# A nanobody against a EutP/PduV family GTP-binding protein

The target, an Enterococcaceae EutP/PduV family GTP-binding protein or one domain of it: MKKRILIVGPNQKHNILIAEAIEHTNRPIRKVANISYTDETIIVPSAYLESPWMHKHIISLQQNASKVLFLVPIPSSKKTYPPNFAHVLRVPVIGVAIYETKENRIAQQQMAKKILEEIGCTTQQVFLDLDNEEIRVFAEKIR

The starting nanobody: QVQLQESGGGLVQAGGSLRLSCAASGNIFSRITMGWYRQAPGKEREFVAAIRRDGRANYADSVKGRFTISRDNAKNTVYLQMNSLKPEDTAVYYCASIALNYWGQGTQVTVSS

Modelled complex:
């Protein structure tokens, strides 16, 4: 049985958007308060990042995952991950910076890179616009 | 995998021009944003220009008005036209897709006084 991709991030709209691209289906994923399992993904509700017990929960969930995505909105309005959190996981973690503005601000990549490094995402870093086609290509690569 | 190959670098006098090219293998080129980055000795790699799949371009402030990025999706190629070159533009120039973390090998541009 193929393990799922675990999706973690402070913005639930981003979490669902990435999950829908990975699922490659026409059916929208509904927001729920609990951890969601789809065919290809495990979606952690964004509110869970605000609780210290969430860290233990994410660590436990990785047993069901082949890889983990740590989504980070750019610009970031608050810190939601513990420092070096990616280092406590044993499966691959991809740091995914997501530019929330409609304009592509590739010039802010240095700041985005610093944020990803603070949470421990140093080796696998991805920088996405909110462009449906670019997100789809990313999802195809990681699926 | 996508492979990126830069070309067009070289030695040029200040005030001169160069045109860089980046050829991409694979069939995803037209679907993604492409960019140019540069790294001078002893410095961190920095953003130069990017072009989205719809043709909109963004530039670093240091190159606006002098550099133009363009793309030819039929040829899977992105270009950087560099005019009014200055010695501070000396660097290795890289073609990249940062959404997919693909990077070329780099091409050297040297601008002499």
């Amino acid at each position: 049985m193929k393990k799922r991709i675990l999706i973690v991030g402070p913005n639930q709209k981003h979490n669902i958007l990435i999950a829908e691209a990975i699922e490659h289906t026409n059916r929208p994923i509904r927001k729920v308060a609990n951890i969601s399992y789809t065919d290809e993904t495990i979606i952690v509700p964004s509110a869970y990042l605000e609780s210290p017990w969430m860290h233990k929960h994410i660590i436990s969930l990785q047993q069901n995952a082949s890889k983990v995505l740590f989504l980070v909105p750019i610009p970031s309005s608050k810190k939601t991950y513990p420092p070096n959190f990616a280092h406590v996981l044993r499966v691959p973690v991809i740091g995914v910076a997501i530019y929330e503005t409609k304009e592509n601000r590739i010039a802010q990549q240095q700041m985005a890179k610093k944020i990803l490094e603070e949470i421990g995402c140093t080796t696998q870093q991805v920088f996405l616009d909110l462009d449906n086609e670019e997100i789809r290509v990313f999802a195809e690569k990681i699926r | 995998q996508v492979q990126l190959q830069e070309s067009g670098g070289g030695l040029v006098q200040a005030g001169g021009s160069l045109r860089l090219s980046c050829a991409a293998s694979g069939n995803i080129f037209s679907r993604i944003t492409m960019g140019w980055y540069r790294q001078a000795p002893g410095k961190e790699r920095e953003f130069v220009a990017a072009i989205r799949r719809d043709g909109r371009a963004n530039y670093a402030d240091s190159v606006k008005g002098r550099f133009t990025i363009s793309r030819d999706n039929a040829k899977n190629t992105v270009y950087l036209q560099m005019n009014s070159l200055k010695p501070e533009d000396t660097a290795v120039y890289y073609c990249a897709s940062i959404a997919l973390n693909y990077w070329g090998q780099g091409t050297q541009v040297t601008v002499s006084s």

The site combines a target strand, Gln125 to Leu128, with helical residues including Ile106, Gln109 and much of Glu133 to Lys141. The target's Asp131, Glu133, Glu134 and Glu140 supply negative charge beside its hydrophobic Val137 and Phe138. All structures and binding effects here are predictions, not measurements, and may be mistaken.

Numbering is sequential along each chain and follows no antibody scheme. Every mutation is in the binder, and each trial starts from the best design so far, called the baseline.

## CDR2 and its neighbours

Is arginine 52 to alanine predicted to enhance affinity, reduce it or be neutral? It is predicted to reduce it. Arg52 hydrogen-bonds to the backbone of target Lys102, which alanine's methyl group cannot do. The variant has no reliable pose, so blaming the loss of a long polar side chain is an inference.

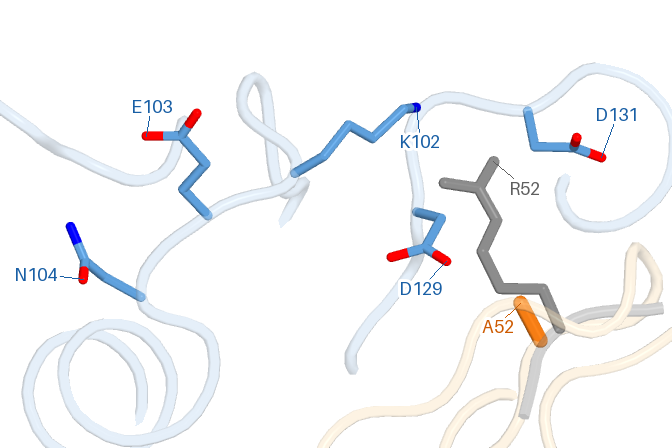
Arginine 52 to alanine near target Lys102 and Asp129, with the old side chain gray, the new one orange and target residues blue. Dashes in these pictures mark polar contacts in a single prediction; the text goes by what most predictions agree on, which may be fewer bonds.

What do threonine 33 to lysine, arginine 53 to aspartate, asparagine 58 to leucine and asparagine 101 to serine do to predicted affinity? They lower it. Thr33 hydrogen-bonds to target Glu134, and Arg53 forms a salt bridge with target Asp131. The new contacts are uncertain, but this acidic patch may repel an aspartate.

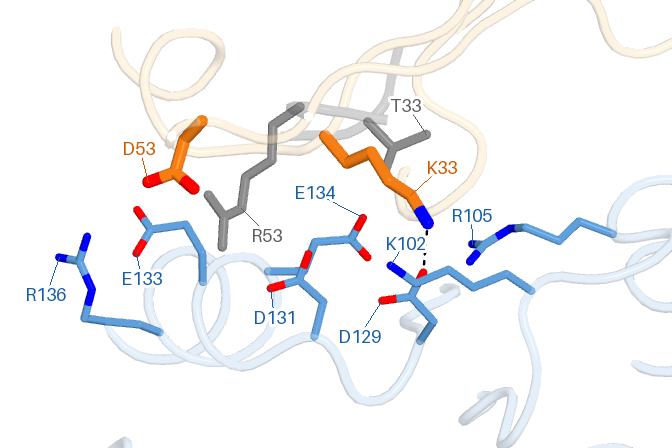
Threonine 33 to lysine and arginine 53 to aspartate, with target Asp131, Glu133 and Glu134.

Does modelled binding go up, down or stay flat with arginine 53 to leucine? Down. Arg53 pairs with target Asp131 and rests against target Glu133. The variant cannot be placed confidently, though a hydrophobic group plausibly suits these charged neighbours poorly.

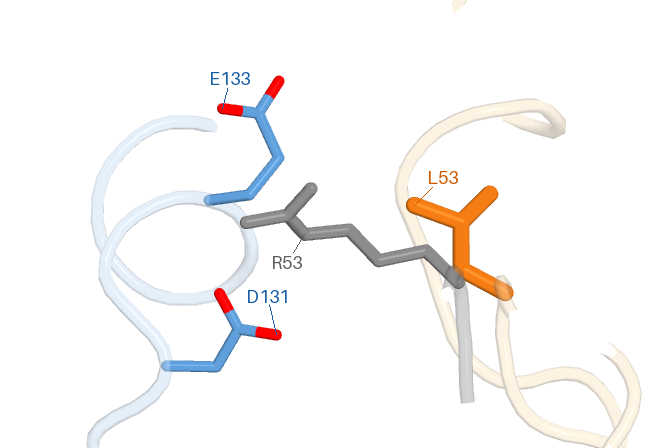
Arginine 53 to leucine, with target Asp131 and Glu133.

## CDR3 and the target strand

How would you classify threonine 33 to isoleucine, arginine 52 to leucine, arginine 53 to proline and isoleucine 98 to proline together? Affinity-reducing, by prediction. Ile98 shares a backbone hydrogen bond with target Phe127, a pairing that proline's rigid ring and missing amide hydrogen could disturb. Three polar side chains also disappear, and the unresolved pose singles out no cause.

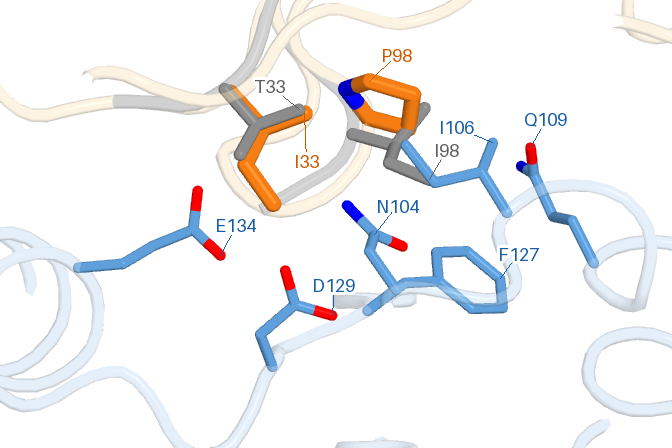
Isoleucine 98 to proline and threonine 33 to isoleucine, overlaid on the baseline pose near target Phe127 and Glu134.

What happens to expected affinity with isoleucine 98 to serine and tyrosine 102 to glycine? It falls. The original side chains lie against target Phe127 and Lys141, respectively. Shrinking both may cost packing, although no dependable pose confirms this.

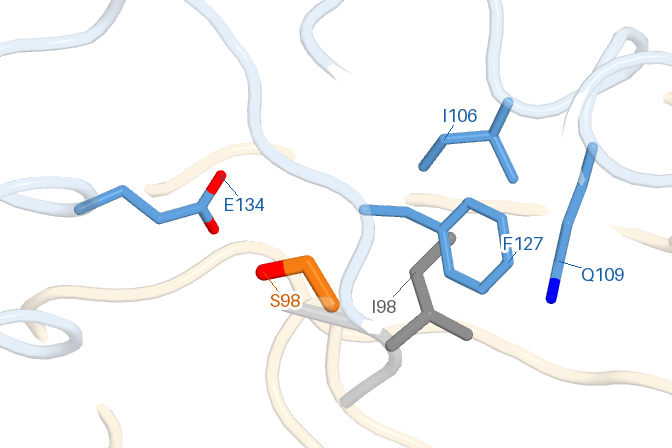
Isoleucine 98 to serine, overlaid on the baseline pose near target Gln109 and Phe127.

## The acidic patch

Which way does predicted binding move with threonine 33 to serine and arginine 53 to tyrosine? Down. Serine keeps a hydroxyl that might reach target Glu134, but tyrosine cannot form a salt bridge with target Asp131. Where either settles is unclear.

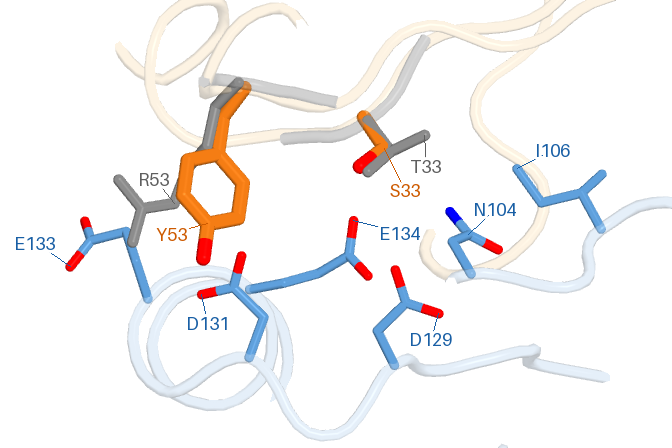
Threonine 33 to serine and arginine 53 to tyrosine, overlaid on the baseline pose near target Asp131 and Glu134.

Do isoleucine 28 to leucine, arginine 53 to isoleucine, asparagine 101 to aspartate and tyrosine 102 to methionine enhance, reduce or preserve computed affinity? They reduce it. Ile28 and Tyr102 touch target Val137 and Lys141 in the baseline, while the variant's placement is uncertain. A hydrophobic residue 53 beside the target's acids is again one possible cause.

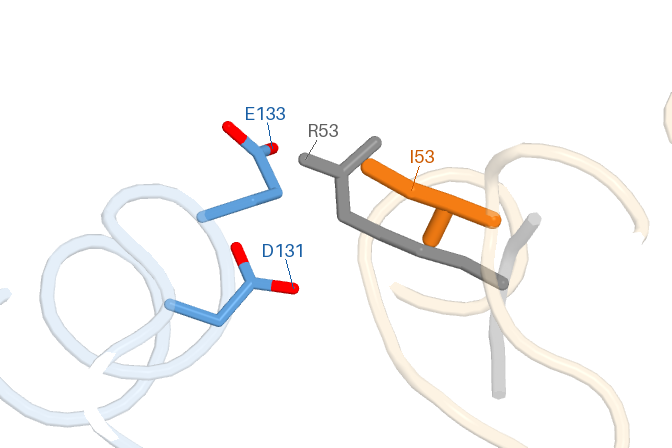
Arginine 53 to isoleucine, with target Asp131 and Glu133.

What do arginine 31 to isoleucine, threonine 33 to asparagine, arginine 53 to lysine and alanine 99 to isoleucine do to modelled affinity? They lower it. Isoleucine cannot keep Arg31's salt bridges to target Glu133 and Glu140, and a larger residue 99 may crowd target Glu134. Without a trustworthy pose, both explanations are tentative.

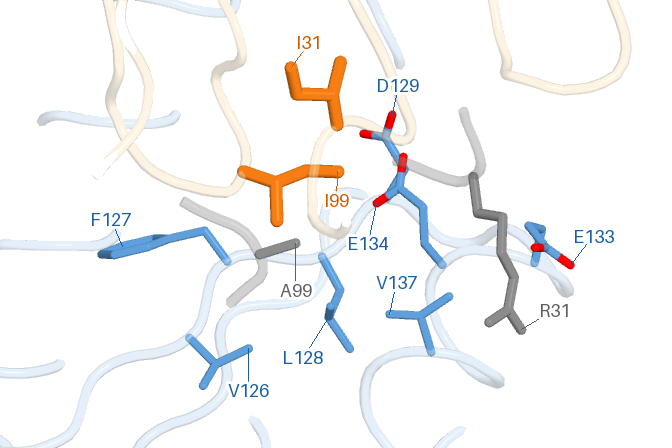
Alanine 99 to isoleucine and arginine 31 to isoleucine, with target Phe127, Glu133 and Glu134.

Is expected binding up, down or flat after arginine 31 to lysine and arginine 53 to isoleucine? Down. Both arginines pair with target acids. Lysine keeps the charge with a different reach, while isoleucine removes it, but the resulting contacts are unresolved. The starting design remains the baseline.

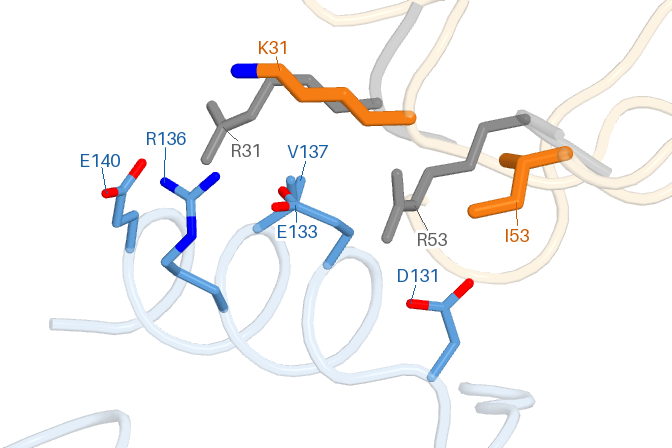
Arginine 31 to lysine and arginine 53 to isoleucine, with target Asp131, Glu133 and Glu140.

## Around target Lys141

How would you categorise isoleucine 98 to leucine with tyrosine 102 to leucine? Affinity-enhancing in the prediction, so both enter the baseline. Leu98 retains the backbone bond and packing with target Phe127. Leu102 gives up the contact with target Lys141, and binder Leu100 loses target Phe138, so the contacts do not explain the gain.

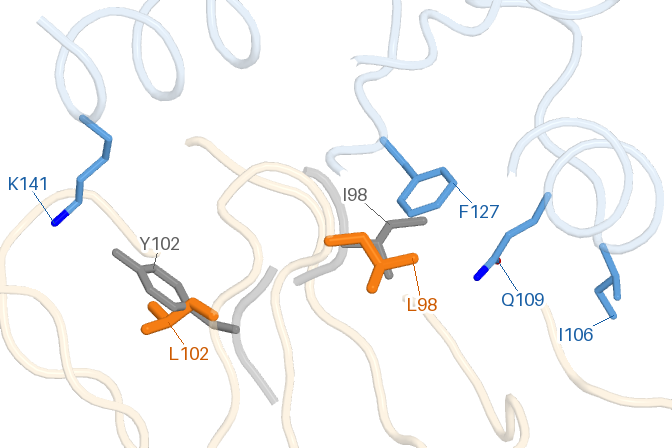
Isoleucine 98 to leucine and tyrosine 102 to leucine, with target Phe127 and Lys141.

What does isoleucine 28 to tyrosine do to predicted affinity? It raises it, and the mutation is kept. Both side chains rest on target Val137, but the broad aromatic ring may cover it better.

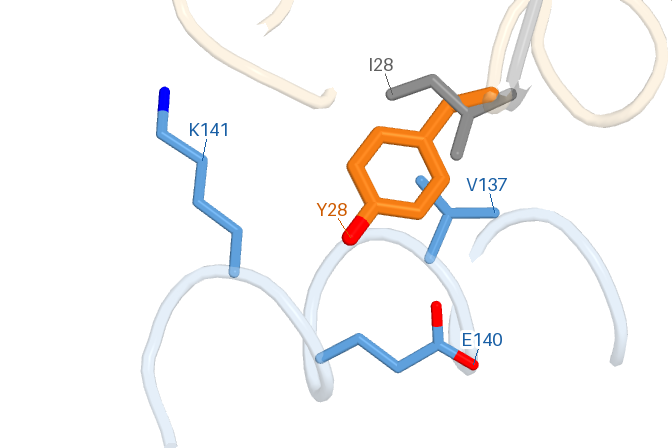
Isoleucine 28 to tyrosine, with target Val137, Glu140 and Lys141.

## The loops around target Glu134

Where does computed binding go with arginine 31 to aspartate and threonine 33 to lysine? Far down. Arg31 bridges to target Glu133 and Glu140, and Thr33's backbone bonds to target Glu134. No reliable pose emerges, but aspartate would probably face repulsion, and the long lysine may also fit poorly.

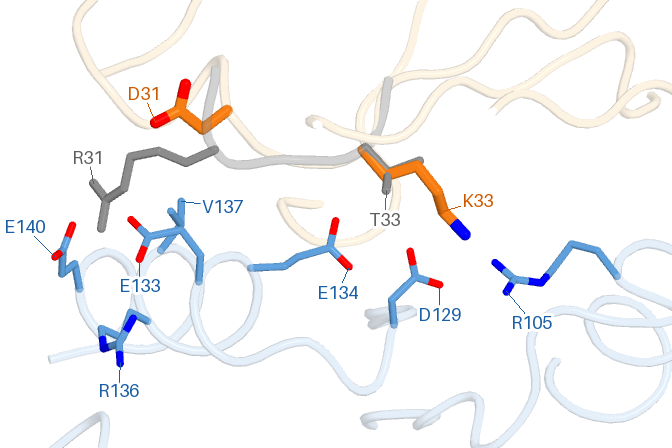
Arginine 31 to aspartate and threonine 33 to lysine, overlaid on the baseline pose near target Glu133, Glu134 and Glu140.

Are isoleucine 32 to arginine and arginine 52 to glutamine enhancing, reducing or neutral for predicted affinity? Strongly reducing. Ile32 contacts target Val137, an unpromising partner for a charge. In this baseline Arg52 lies near the target's positive Lys102 and Arg105, so its contribution is harder to read. The variant's own contacts are uncertain.

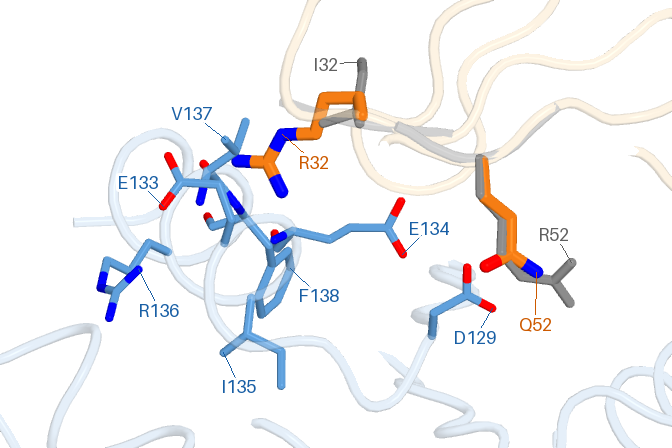
Arginine 52 to glutamine and isoleucine 32 to arginine, overlaid on the baseline pose near target Asp129 and Val137.

What do threonine 33 to asparagine, arginine 52 to lysine, alanine 99 to serine and leucine 100 to phenylalanine do to expected affinity? They raise it, and all four carry forward. Ser99 keeps the backbone pairing with target Phe127 and adds hydrogen bonds to that backbone and to target Arg105 and Glu134. Phe100 lies across target Glu134, Val137 and Phe138. Asn33 gains a bond to target Asp131, while Lys52 stays near target Lys102.

The pose also shifts. Leu98 leaves target Phe127 for a backbone bond to target Gln109, Tyr28 reaches target Lys141, and binder Tyr37 replaces binder Phe47 against target Ile106. No single mutation can take the credit.

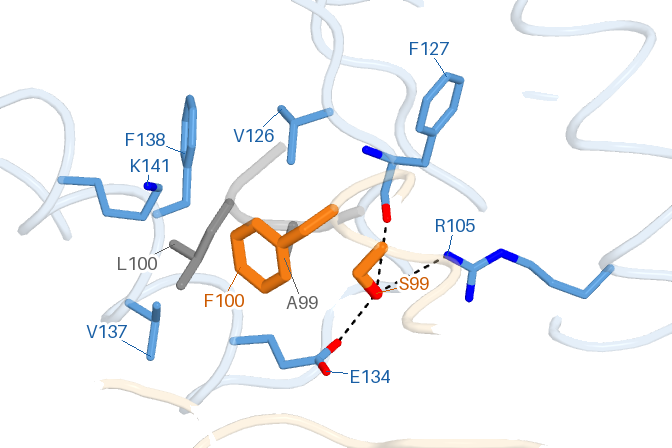
Alanine 99 to serine and leucine 100 to phenylalanine, with target Phe127, Glu134, Val137 and Phe138.

Up, down or flat: how does modelled binding respond to methionine 34 to isoleucine and arginine 53 to serine? Up, and both join the baseline. Residue 34 makes no consistent target contact in either form. Ser53 loses the salt bridge to target Asp131 and only grazes target Glu133. The contacts leave the gain unexplained, but that bridge is evidently dispensable in this setting.

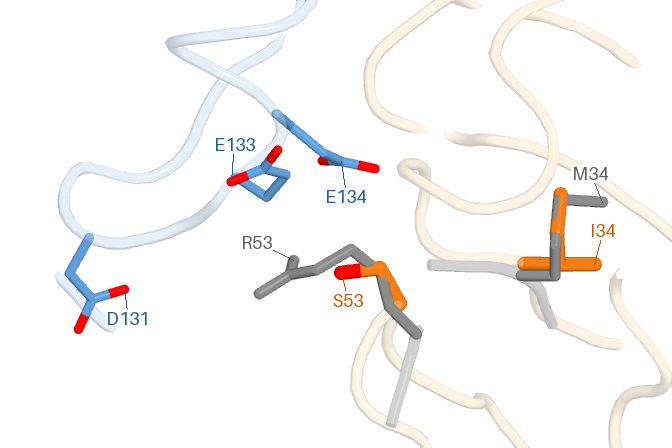
Arginine 53 to serine and methionine 34 to isoleucine, with target Asp131, Glu133 and Glu134.

How would you classify reverting tyrosine 28 to isoleucine and asparagine 33 to threonine? Strongly affinity-reducing, by prediction. Ile28 keeps target Val137 but loses target Lys141, while Thr33 trades packing on target Glu134 for a hydrogen bond. Binder Phe100 and Asn101 also lose their contacts with target Val126 and Phe127, suggesting that CDR1 helps position CDR3.

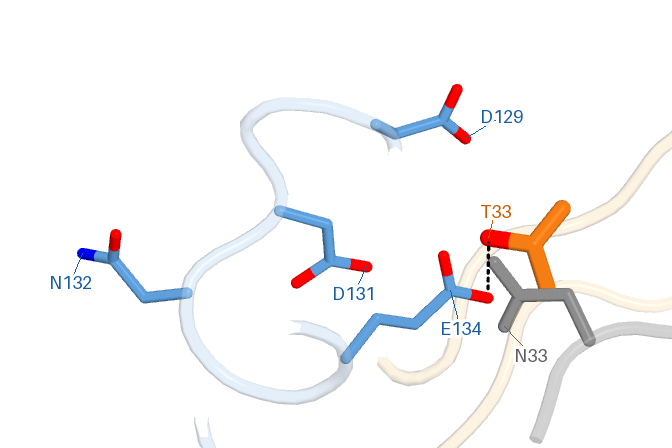
Asparagine 33 to threonine, with target Asp131 and Glu134.

What do leucine 98 to tyrosine and serine 99 to methionine do to computed affinity? They lower it sharply. Tyr98 adds contacts with target Ile106 and Gln109, and Met99 touches target Val126, Leu128, Glu134, Val137 and Phe138. However, the serine's side-chain bonds to target Phe127 and Glu134 vanish, and binder Tyr28 and Phe100 lose some packing. The added bulk may displace better-fitting contacts.

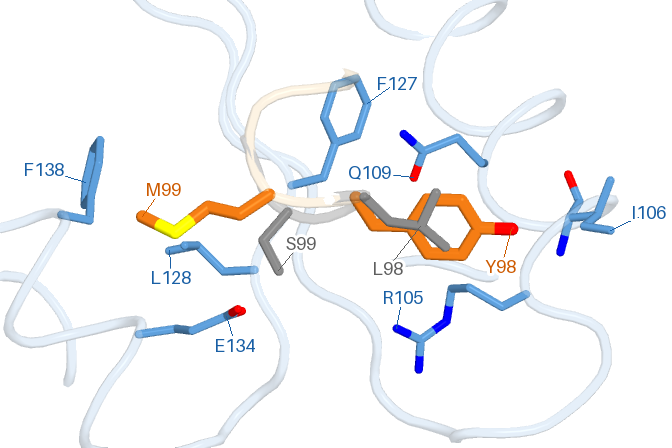
Serine 99 to methionine and leucine 98 to tyrosine, with target Ile106, Phe127, Glu134 and Phe138.

## The whole interface

The best design, predicted to bind far better than the start: QVQLQESGGGLVQAGGSLRLSCAASGNYFSRINIGWYRQAPGKEREFVAAIKSDGRANYADSVKGRFTISRDNAKNTVYLQMNSLKPEDTAVYYCASLSFNLWGQGTQVTVSS

It carries Tyr28, Asn33, Ile34, Lys52, Ser53, Leu98, Ser99, Phe100 and Leu102, and its interface is modelled with moderate confidence.

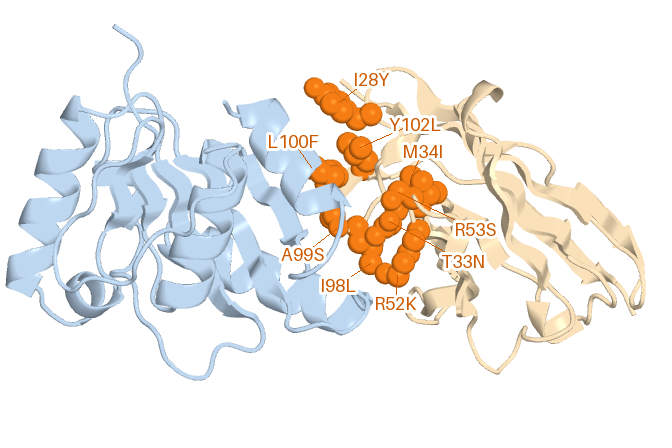
The final complex, with the target pale blue, the binder pale orange and side chains that differ from the start as orange spheres.

The predictions favor aromatic and hydrophobic cover around target Val137, supplied by binder Tyr28, Ile32 and Phe100. They favor a positive Arg31 facing target Glu133 and Glu140, and compact polar residues at binder positions 33 and 99 around target Glu134, with Ser99 also pairing with the target strand. Binder Leu98 and Tyr37 hold the side near target Arg105, Ile106 and Gln109. Of the retained mutations, only Tyr28 is tested alone.

At binder position 52, the favored designs keep a long basic side chain, while position 53 accepts serine in the final setting. The predictions argue against large hydrophobic residues at 53 and, from combined mutations, against an acid at 31, a charge at 32 or 33, and extra bulk at 99, even when that bulk adds contacts.